Tuning a nanobody against a Liriomyza odorant binding protein

The target, an odorant binding protein from Liriomyza or possibly one domain of it: MKFITFLLCAGAALAFVQCQDMPEKMKAIKEACQVESRASEDDIKAIAQGMPATSREGKCYHACFMKKLEVLSESGKLDAVKTKAFVSTLSQGNDLTTFMDIIDNCAPIEVEANHCEAASQYADCFTTMAKDKGVKLPRL

The starting nanobody: EVQLVESGGGLVQAGGSLRLFCAASGFVFEYAEMAWLRQAPGKRREWVALIDTLGSTKYADSVKDRFTISRDNAKNTVSLQMNSLKPEDTAIYFCARILLQVPDLWGQGTQVTVSS

Folding the sequences together gives this model.
Amino acid sequence: MKFITFLLCAGAALAFVQCQDMPEKMKAIKEACQVESRASEDDIKAIAQGMPATSREGKCYHACFMKKLEVLSESGKLDAVKTKAFVSTLSQGNDLTTFMDIIDNCAPIEVEANHCEAASQYADCFTTMAKDKGVKLPRL
Amino acid sequence: EVQLVESGGGLVQAGGSLRLFCAASGFVFEYAEMAWLRQAPGKRREWVALIDTLGSTKYADSVKDRFTISRDNAKNTVSLQMNSLKPEDTAIYFCARILLQVPDLWGQGTQVTVSS
């Protein structure tokens, strides 16, 4: 039994910790972003499998998801520090060093003001560099 | 393998001090936000202290000015210095990695018992 996965609701320190575990947080993010973007289930499945978003709704789902993960800022720019923090929980070893390099190279690119397009542009940068470096991007 | 191992717990008299340590392995520690949480018998687990990747800290009101969280990125450790301990600080203390403001990795915990 994983006692450590129980929700942390004790005390009045709500500013530190949300009352959920990580799987519940990820489910809530996916559901909220599906509602916000109106992306189809096919769009969501494709994105979850690492496929590029092709519809506006799919691009907006991806942008929403990146914002909820805090990897895309409210200004529509990639947050390199938070993106590295997130990737470090999903990857280990030599691939992790490569992902850190990819993030450093992709974060400063110029992107469109439209956040849905910006997210797509960052995703394209990640995908292109991952392919060039012979690594697979981590999946959520 | 990814793990957190706490140590330094024990029995201490009220008003005393204790220092907890957490050894992290299997991930790039300097990119992780880290926290201490605690669970008293029969109670829910609660936040104690948080330290982000830049060393900035936050504390629960009940421990502010008595406890100090710190990190050593060269040694992959998080520490909790606990001063002016009270019986209500009695709990199992857990080191945790924090992602998106929730814990995603826990240690097994170390017992701290503060006697009157």
């Amino acid at each position: 039994m994983k006692f450590i996965t129980f929700l942390l609701c004790a005390g009045a320190a709500l500013a530190f910790v949300q009352c959920q575990d990580m799987p519940e947080k990820m489910k809530a993010i996916k559901e909220a972003c599906q509602v916000e973007s109106r992306a189809s289930e096919d769009d969501i499945k494709a994105i979850a499998q690492g496929m590029p978003a092709t519809s506006r709704e799919g691009k907006c789902y991806h942008a929403c998801f990146m914002k909820k993960l805090e990897v895309l800022s409210e200004s529509g720019k990639l947050d390199a520090v938070k993106t590295k923090a997130f990737v470090s929980t999903l990857s280990q070893g030599n691939d992790l060093t490569t992902f850190m390099d990819i993030i450093d190279n992709c974060a400063p690119i110029e992107v469109e003001a439209n956040h849905c397009e910006a997210a797509s542009q960052y995703a394209d940068c990640f995908t292109t560099m991952a392919k060039d470096k012979g690594v697979k991007l981590p999946r959520l | 393998e990814v793990q957190l191992v706490e140590s330094g717990g024990g029995l201490v008299q009220a008003g005393g001090s204790l220092r907890l340590f957490c050894a992290a392995s299997g991930f790039v520690f300097e990119y992780a936000e880290m926290a201490w949480l605690r669970q008293a018998p029969g109670k829910r687990r609660e936040w104690v202290a948080l330290i982000d990747t830049l060393g900035s800290t936050k504390y629960a009101d009940s421990v502010k000015d008595r406890f100090t969280i710190s990190r050593d990125n060269a040694k992959n450790t998080v520490s909790l210095q606990m001063n002016s301990l009270k019986p209500e600080d009695t709990a199992i203390y857990f080191c945790a990695r924090i992602l998106l403001q929730v814990p995603d990795l826990w240690g097994q915990g170390t017992q701290v018992t503060v006697s009157s």

The site includes helical target residues such as Met22, Lys25, Leu69, Ala85 and Leu96, alongside loop residues such as Val17 and Glu70. Numbering runs sequentially along each chain rather than following an antibody scheme. Every structure and verdict here comes from computation, and no affinity has been measured. The starting nanobody, which has no reliably predicted placement on the target, serves as the initial running best.

Problem: Is the V28P+V102I candidate predicted to bind the target less well than the running best?

Solution: No, it is predicted to bind better, and both substitutions carry forward. The binder now settles on the target, with Pro28 in CDR1 against the target's Ser88 and Leu96, and Ile102 in CDR3 against its Gln20, Asp21, Met22 and Lys25. Proline may steady its loop and isoleucine offers more nonpolar surface than valine, but their contributions cannot be separated.

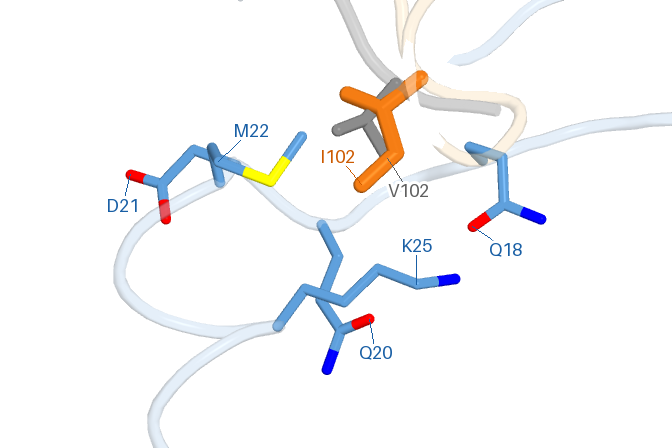
V102I is shown with target Gln20, Asp21, Met22 and Lys25, with the old side chain gray, the new one orange and target residues blue. Throughout, dashed lines are the polar contacts of just the one model drawn; the text counts only contacts that most of the models share.

Problem: Evaluate D104G, in CDR3: a better, worse or equivalent predicted binder?

Solution: A worse predicted binder, so Asp104 stays. The aspartate only grazes the target's Ile4 and Thr89, yet with glycine the complex becomes uncertain. Such light contact hardly explains the loss; glycine may make the loop too flexible.

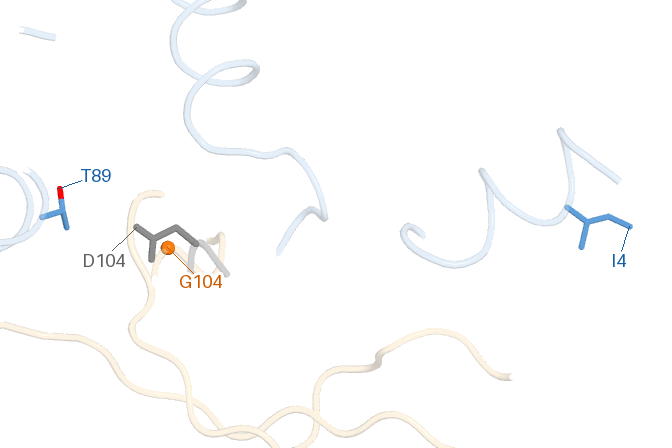
D104G is shown with target Ile4 and Thr89.

Problem: Would P28D+L100F be expected to outcompete the running best for the target?

Solution: No, it would plausibly lose by a wide margin, and it is dropped. The binder's Pro28 rests against target Ser88 and Leu96, while its Leu100, in CDR3, nestles among Met22, Lys25, Leu69 and Glu70 and hydrogen-bonds to Lys25 through its backbone. The candidate has no dependable placement. A charge beside Leu96 or a bulky ring in the leucine's space could each be responsible.

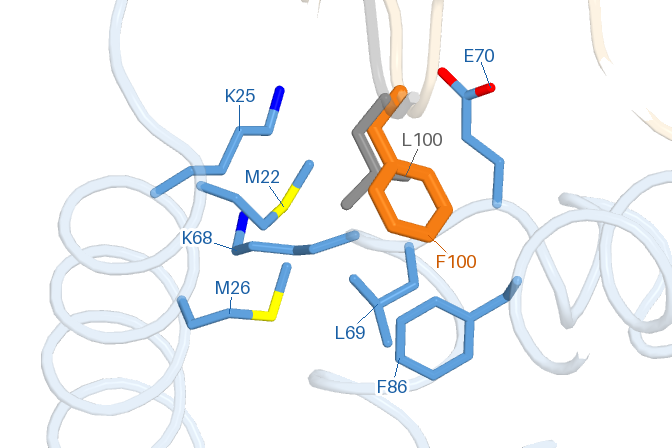
L100F is shown with target Met22, Lys25, Leu69 and Glu70.

Problem: Is Q101I, in CDR3, predicted to bind less well than the running best?

Solution: Yes, the predicted binding is much poorer, and Gln101 stays. The glutamine lies against target Phe16, a neighbor that might seem to suit isoleucine, but the candidate finds no convincing position. The loop may need glutamine's polar tip or its unbranched stem.

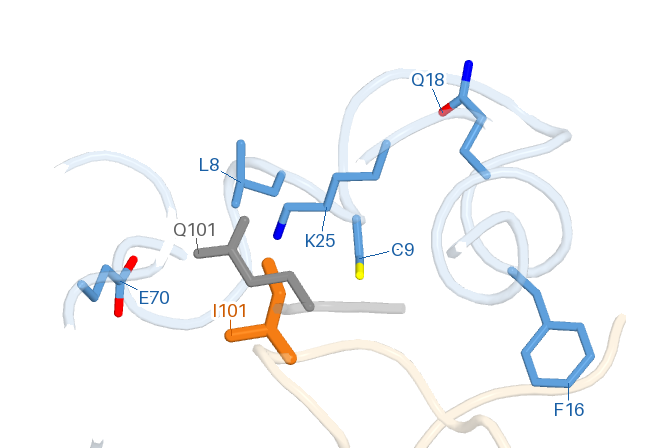
Q101I is shown with target Phe16, Gln18, Lys25 and Glu70.

Problem: Evaluate D104P: is it modelled as a better, worse or equivalent binder?

Solution: A far worse binder in the model, and it is set aside. The light touch of Asp104 on target Ile4 and Thr89 gives way to an unresolved complex. Since both flexible glycine and rigid proline fare poorly, the loop may depend on its natural backbone shape or on the acidic group that both remove.

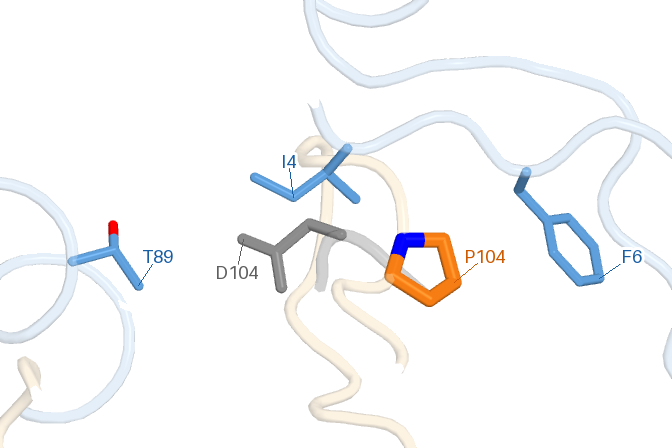
D104P, laid onto the earlier design's pose, is shown with target Ile4, Phe6 and Thr89.

Problem: Would D104E be expected to outcompete the running best?

Solution: Yes, plausibly it would, and it becomes the running best. Glu104 merely brushes target Thr89 and no longer reaches Ile4, but the whole binder repositions. Its Trp47 and Gln101 leave target Phe16, while its framework Arg45 settles against target Val17 with a backbone-to-backbone hydrogen bond. Keeping the charge on a longer side chain may permit this arrangement, so the benefit appears indirect.

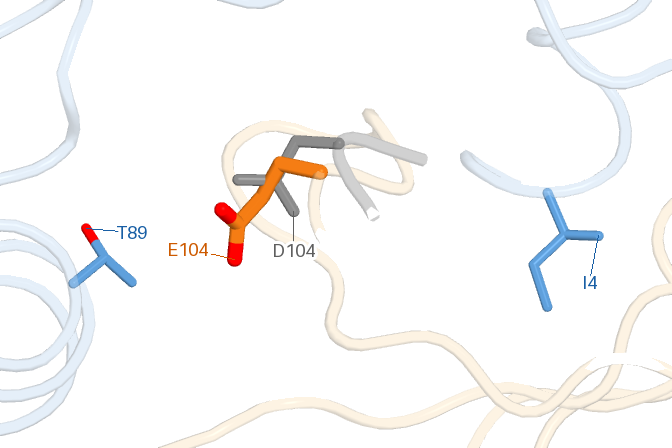
D104E is shown with target Ile4 and Thr89.

Problem: Is Q101G predicted to bind less well than the running best?

Solution: Yes, less well by the prediction, so it is not kept. In the current arrangement the binder's Gln101 hydrogen-bonds to target Glu70, whereas glycine makes no lasting contact. A new contact between binder Thr53 and target Val81 apparently does not compensate.

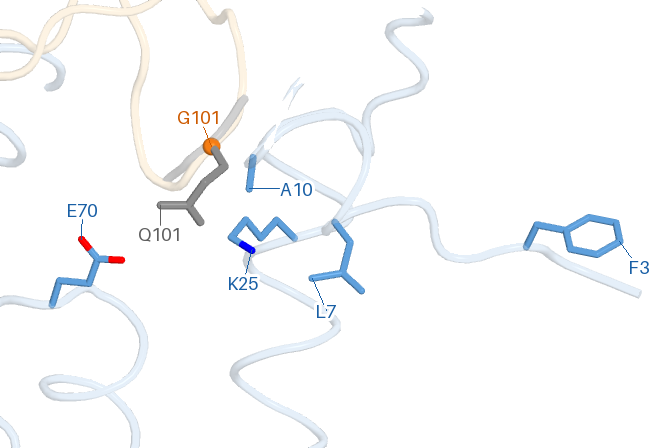
Q101G is shown with target Lys25 and Glu70.

Problem: Evaluate Q101Y: better, worse or equivalent in predicted binding?

Solution: Much worse in predicted binding, and Gln101 again stays. Tyrosine gives up the Glu70 bond to lie against target Gln18, making a backbone-to-backbone hydrogen bond there. The binder moves, and its Lys58 meets target Phe16, but its Arg45 loses Val17 and its Leu100 loses Glu70. The new contacts seem a poor trade, and a slim polar side chain looks better suited than a branched, absent or aromatic one.

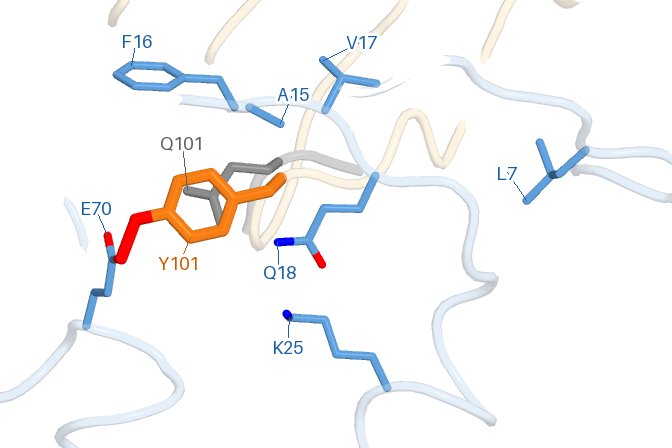
Q101Y is shown with target Val17, Gln18 and Glu70.

Problem: Would R97K+E104N be expected to outcompete the running best?

Solution: No, it would plausibly lose badly, and neither substitution is kept. At the base of CDR3, the binder's Arg97 leans on target Thr89 and its Glu104 skims the same residue. With lysine and asparagine, the binder cannot be placed with confidence. Losing the acid fits the other results at position 104, but losing arginine's broad guanidinium group could matter just as much.

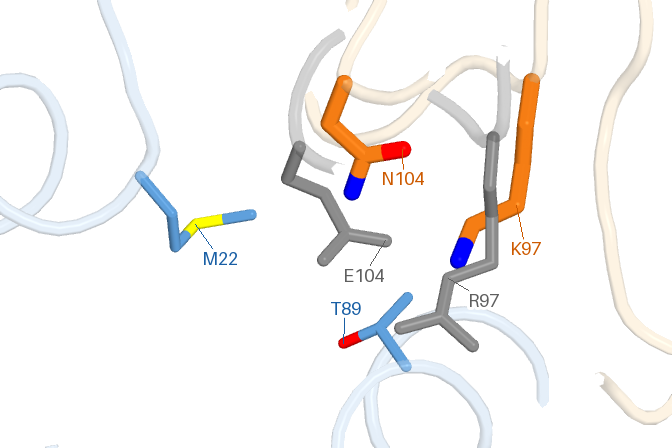
R97K+E104N is shown with target Met22 and Thr89.

Problem: Is Y31N, in CDR1, predicted to bind less well than the running best?

Solution: Yes, far less well in the model, so Tyr31 remains. Its ring lies across the target's Lys84, Ser88 and Met100, and with asparagine no trustworthy complex emerges. A short amide probably cannot cover the nonpolar surface offered by the methionine and the lysine's stem.

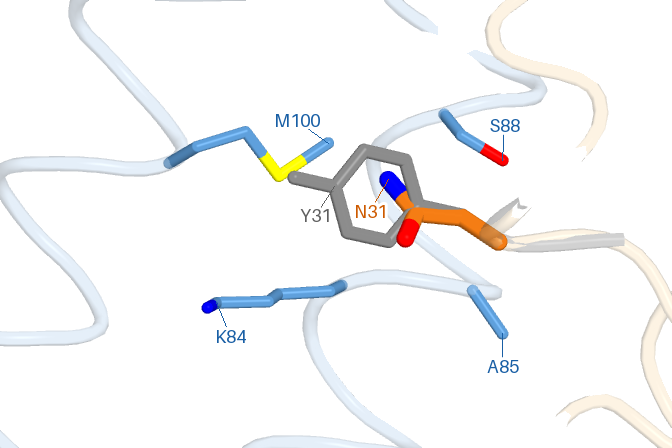
Y31N, laid onto the earlier design's pose, is shown with target Lys84, Ala85, Ser88 and Met100.

Problem: Evaluate I98V, in CDR3: a better, worse or equivalent predicted binder?

Solution: Equivalent in the prediction, and the running best is unchanged. Neither isoleucine nor valine keeps in contact with the target. The binder moves, but trimming a methyl group here seems to cost little.

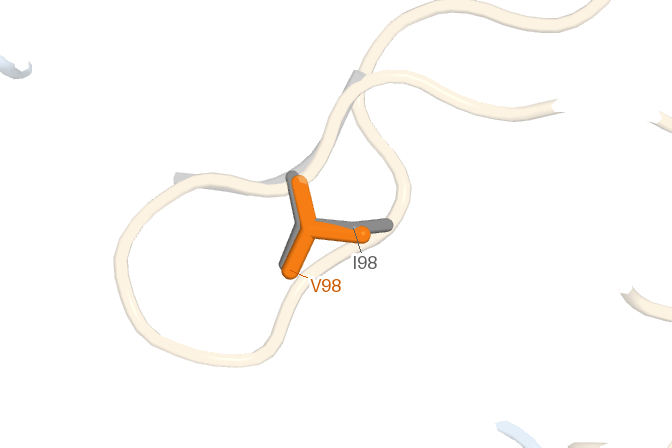
I98V is shown, with no target residue close enough to be drawn.

Problem: Would P28T+Y31L be expected to outcompete the running best?

Solution: No, it would plausibly fall far behind, and it is discarded. The binder sits differently, and Thr28 only skirts target Ser88 and Leu96, where proline fits closely. Leu31 touches target Lys84 and Ala85 but lacks tyrosine's contacts with Ser88 and Met100. CDR1 seems to cover this patch better with its two rings, though neither substitution can be blamed alone.

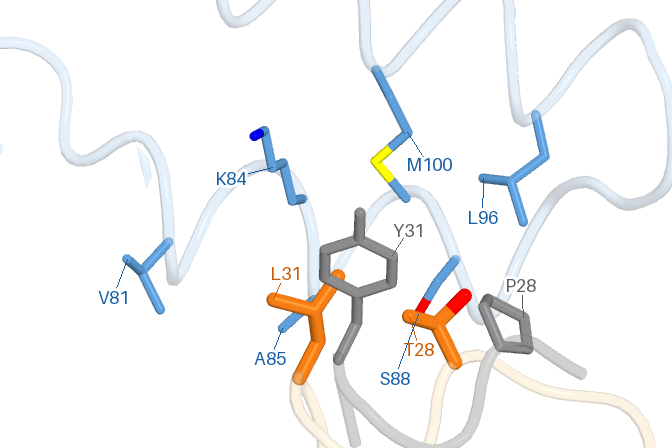
P28T+Y31L is shown with target Lys84, Ala85, Ser88, Leu96 and Met100.

Problem: Is A32H, in CDR1, predicted to bind less well than the running best?

Solution: No, it is predicted to bind far better, and it becomes the running best. Ala32 makes no sustained contact, while histidine reaches target Ala85. As the binder adjusts, its Pro28 gains target Met100, its Tyr31 gains Ala85 and its Thr53 gains Val81. The ring likely fills a gap over the small alanine and helps neighboring residues seat against the helix.

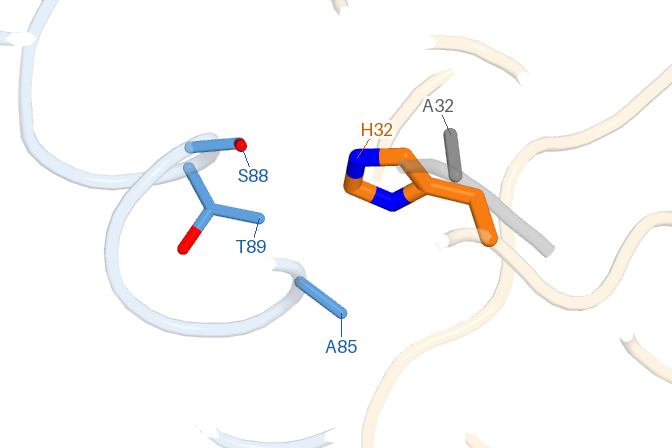
A32H is shown with target Ala85, Ser88 and Thr89.

Problem: Evaluate L99M, in CDR3: is it modelled as a better, worse or equivalent binder?

Solution: Equivalent in the model, so Leu99 stays. Methionine retains leucine's contacts with target Met22, Ala85 and Phe86, but not Thr89. Binder Val2 gains target Gln92 and Glu104 gains Met22, while Thr53 leaves Val81 and the hydrogen bonds from Leu100 to Lys25 and Gln101 to Glu70 disappear. The changes apparently balance, and this greasy patch seems to accept either side chain.

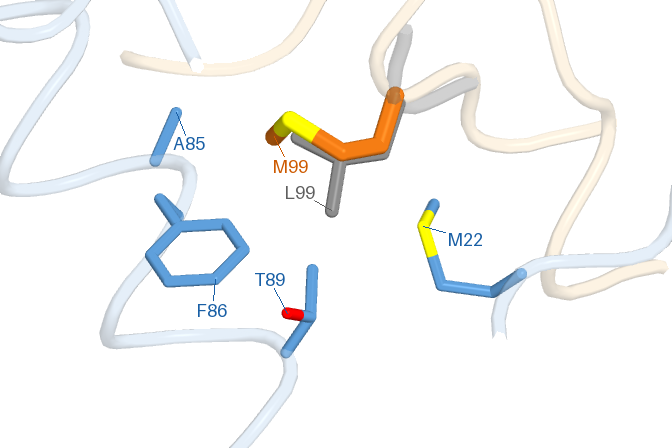
L99M is shown with target Met22, Ala85, Phe86 and Thr89.

Problem: Would Y59P, in CDR2, be expected to outcompete the running best?

Solution: Plausibly not; they look evenly matched, and Tyr59 is retained. Neither residue engages the target consistently, which probably explains why so drastic a substitution makes little difference.

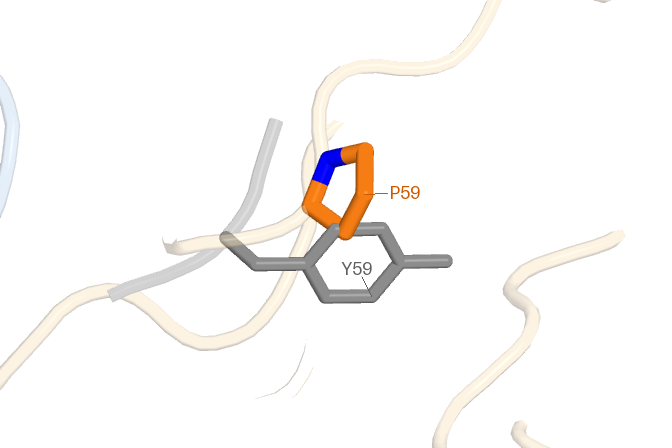
Y59P is shown, with no target residue near enough to be drawn.

Problem: Is L100A predicted to bind less well than the running best?

Solution: Yes, predicted binding weakens, and Leu100 stays. Leucine fits against target Met22, Lys25, Leu69 and Glu70, with a backbone hydrogen bond to Lys25, whereas alanine only grazes Lys25, Lys68, Leu69 and Glu70. The binder shifts, its Arg45 leaves target Val17, and its Trp47 loses a backbone bond to target Ala15. Leucine's bulk appears to anchor the wider interface.

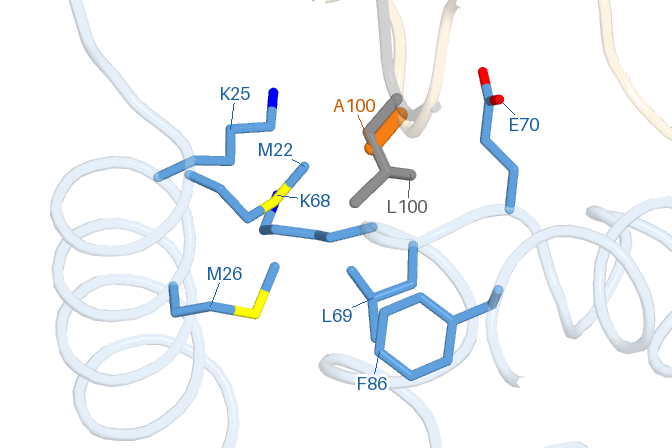
L100A is shown with target Met22, Lys25, Lys68, Leu69 and Glu70.

Problem: Evaluate K58L, in CDR2: better, worse or equivalent in predicted binding?

Solution: Worse in predicted binding, so Lys58 stays. Lysine has no persistent contact, while leucine meets target Phe3 and binder Trp47 picks up target Phe6. These added hydrophobic contacts do not explain the decline.

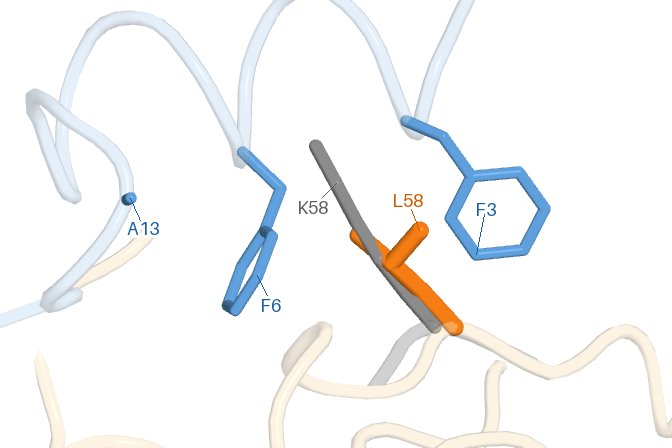
K58L is shown with target Phe3, Phe6 and Ala13.

The best design overall carries V28P+A32H+V102I+D104E, has a confidently modelled interface and is predicted to bind far better than the start. Its sequence: EVQLVESGGGLVQAGGSLRLFCAASGFPFEYHEMAWLRQAPGKRREWVALIDTLGSTKYADSVKDRFTISRDNAKNTVSLQMNSLKPEDTAIYFCARILLQIPELWGQGTQVTVSS

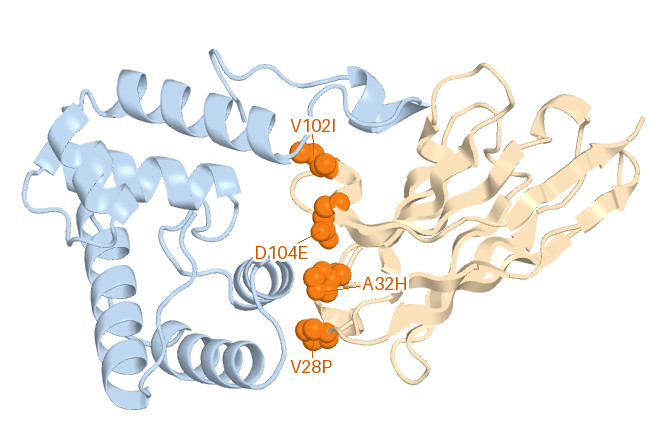
The whole final complex is shown with the target pale blue, the binder pale orange and the side chains that differ from the start as orange spheres.

The predictions favor a binder that covers the target's helical surface with rings from CDR1. Binder Pro28 sits against target Ser88, Leu96 and Met100, Tyr31 spans Val81, Lys84 and Ala85 with a hydrogen bond to Lys84, and His32 covers Ala85. Thr53 in CDR2 adds contact with Val81.

In CDR3, they favor aliphatic side chains around target Met22: leucine or methionine at binder position 99, leucine at 100 and isoleucine at 102, although the last is tested only together with Pro28. Position 101 prefers glutamine, which hydrogen-bonds to target Glu70, and position 104 prefers an acid, especially glutamate, despite little direct contact. Binder Leu37, Arg45, Trp47 and Pro103 gather around target Val17, with backbone bonds from Arg45 to Val17 and Trp47 to Ala15.

The predictions discourage small replacements for binder Tyr31 or Leu100, glycine, isoleucine or tyrosine at 101, glycine or proline at 104, and leucine at 58. Positions 59 and 98 tolerate the substitutions tried without gaining from them. Extra contacts alone are a poor guide, and the models favor additions that reinforce the existing hold on the target.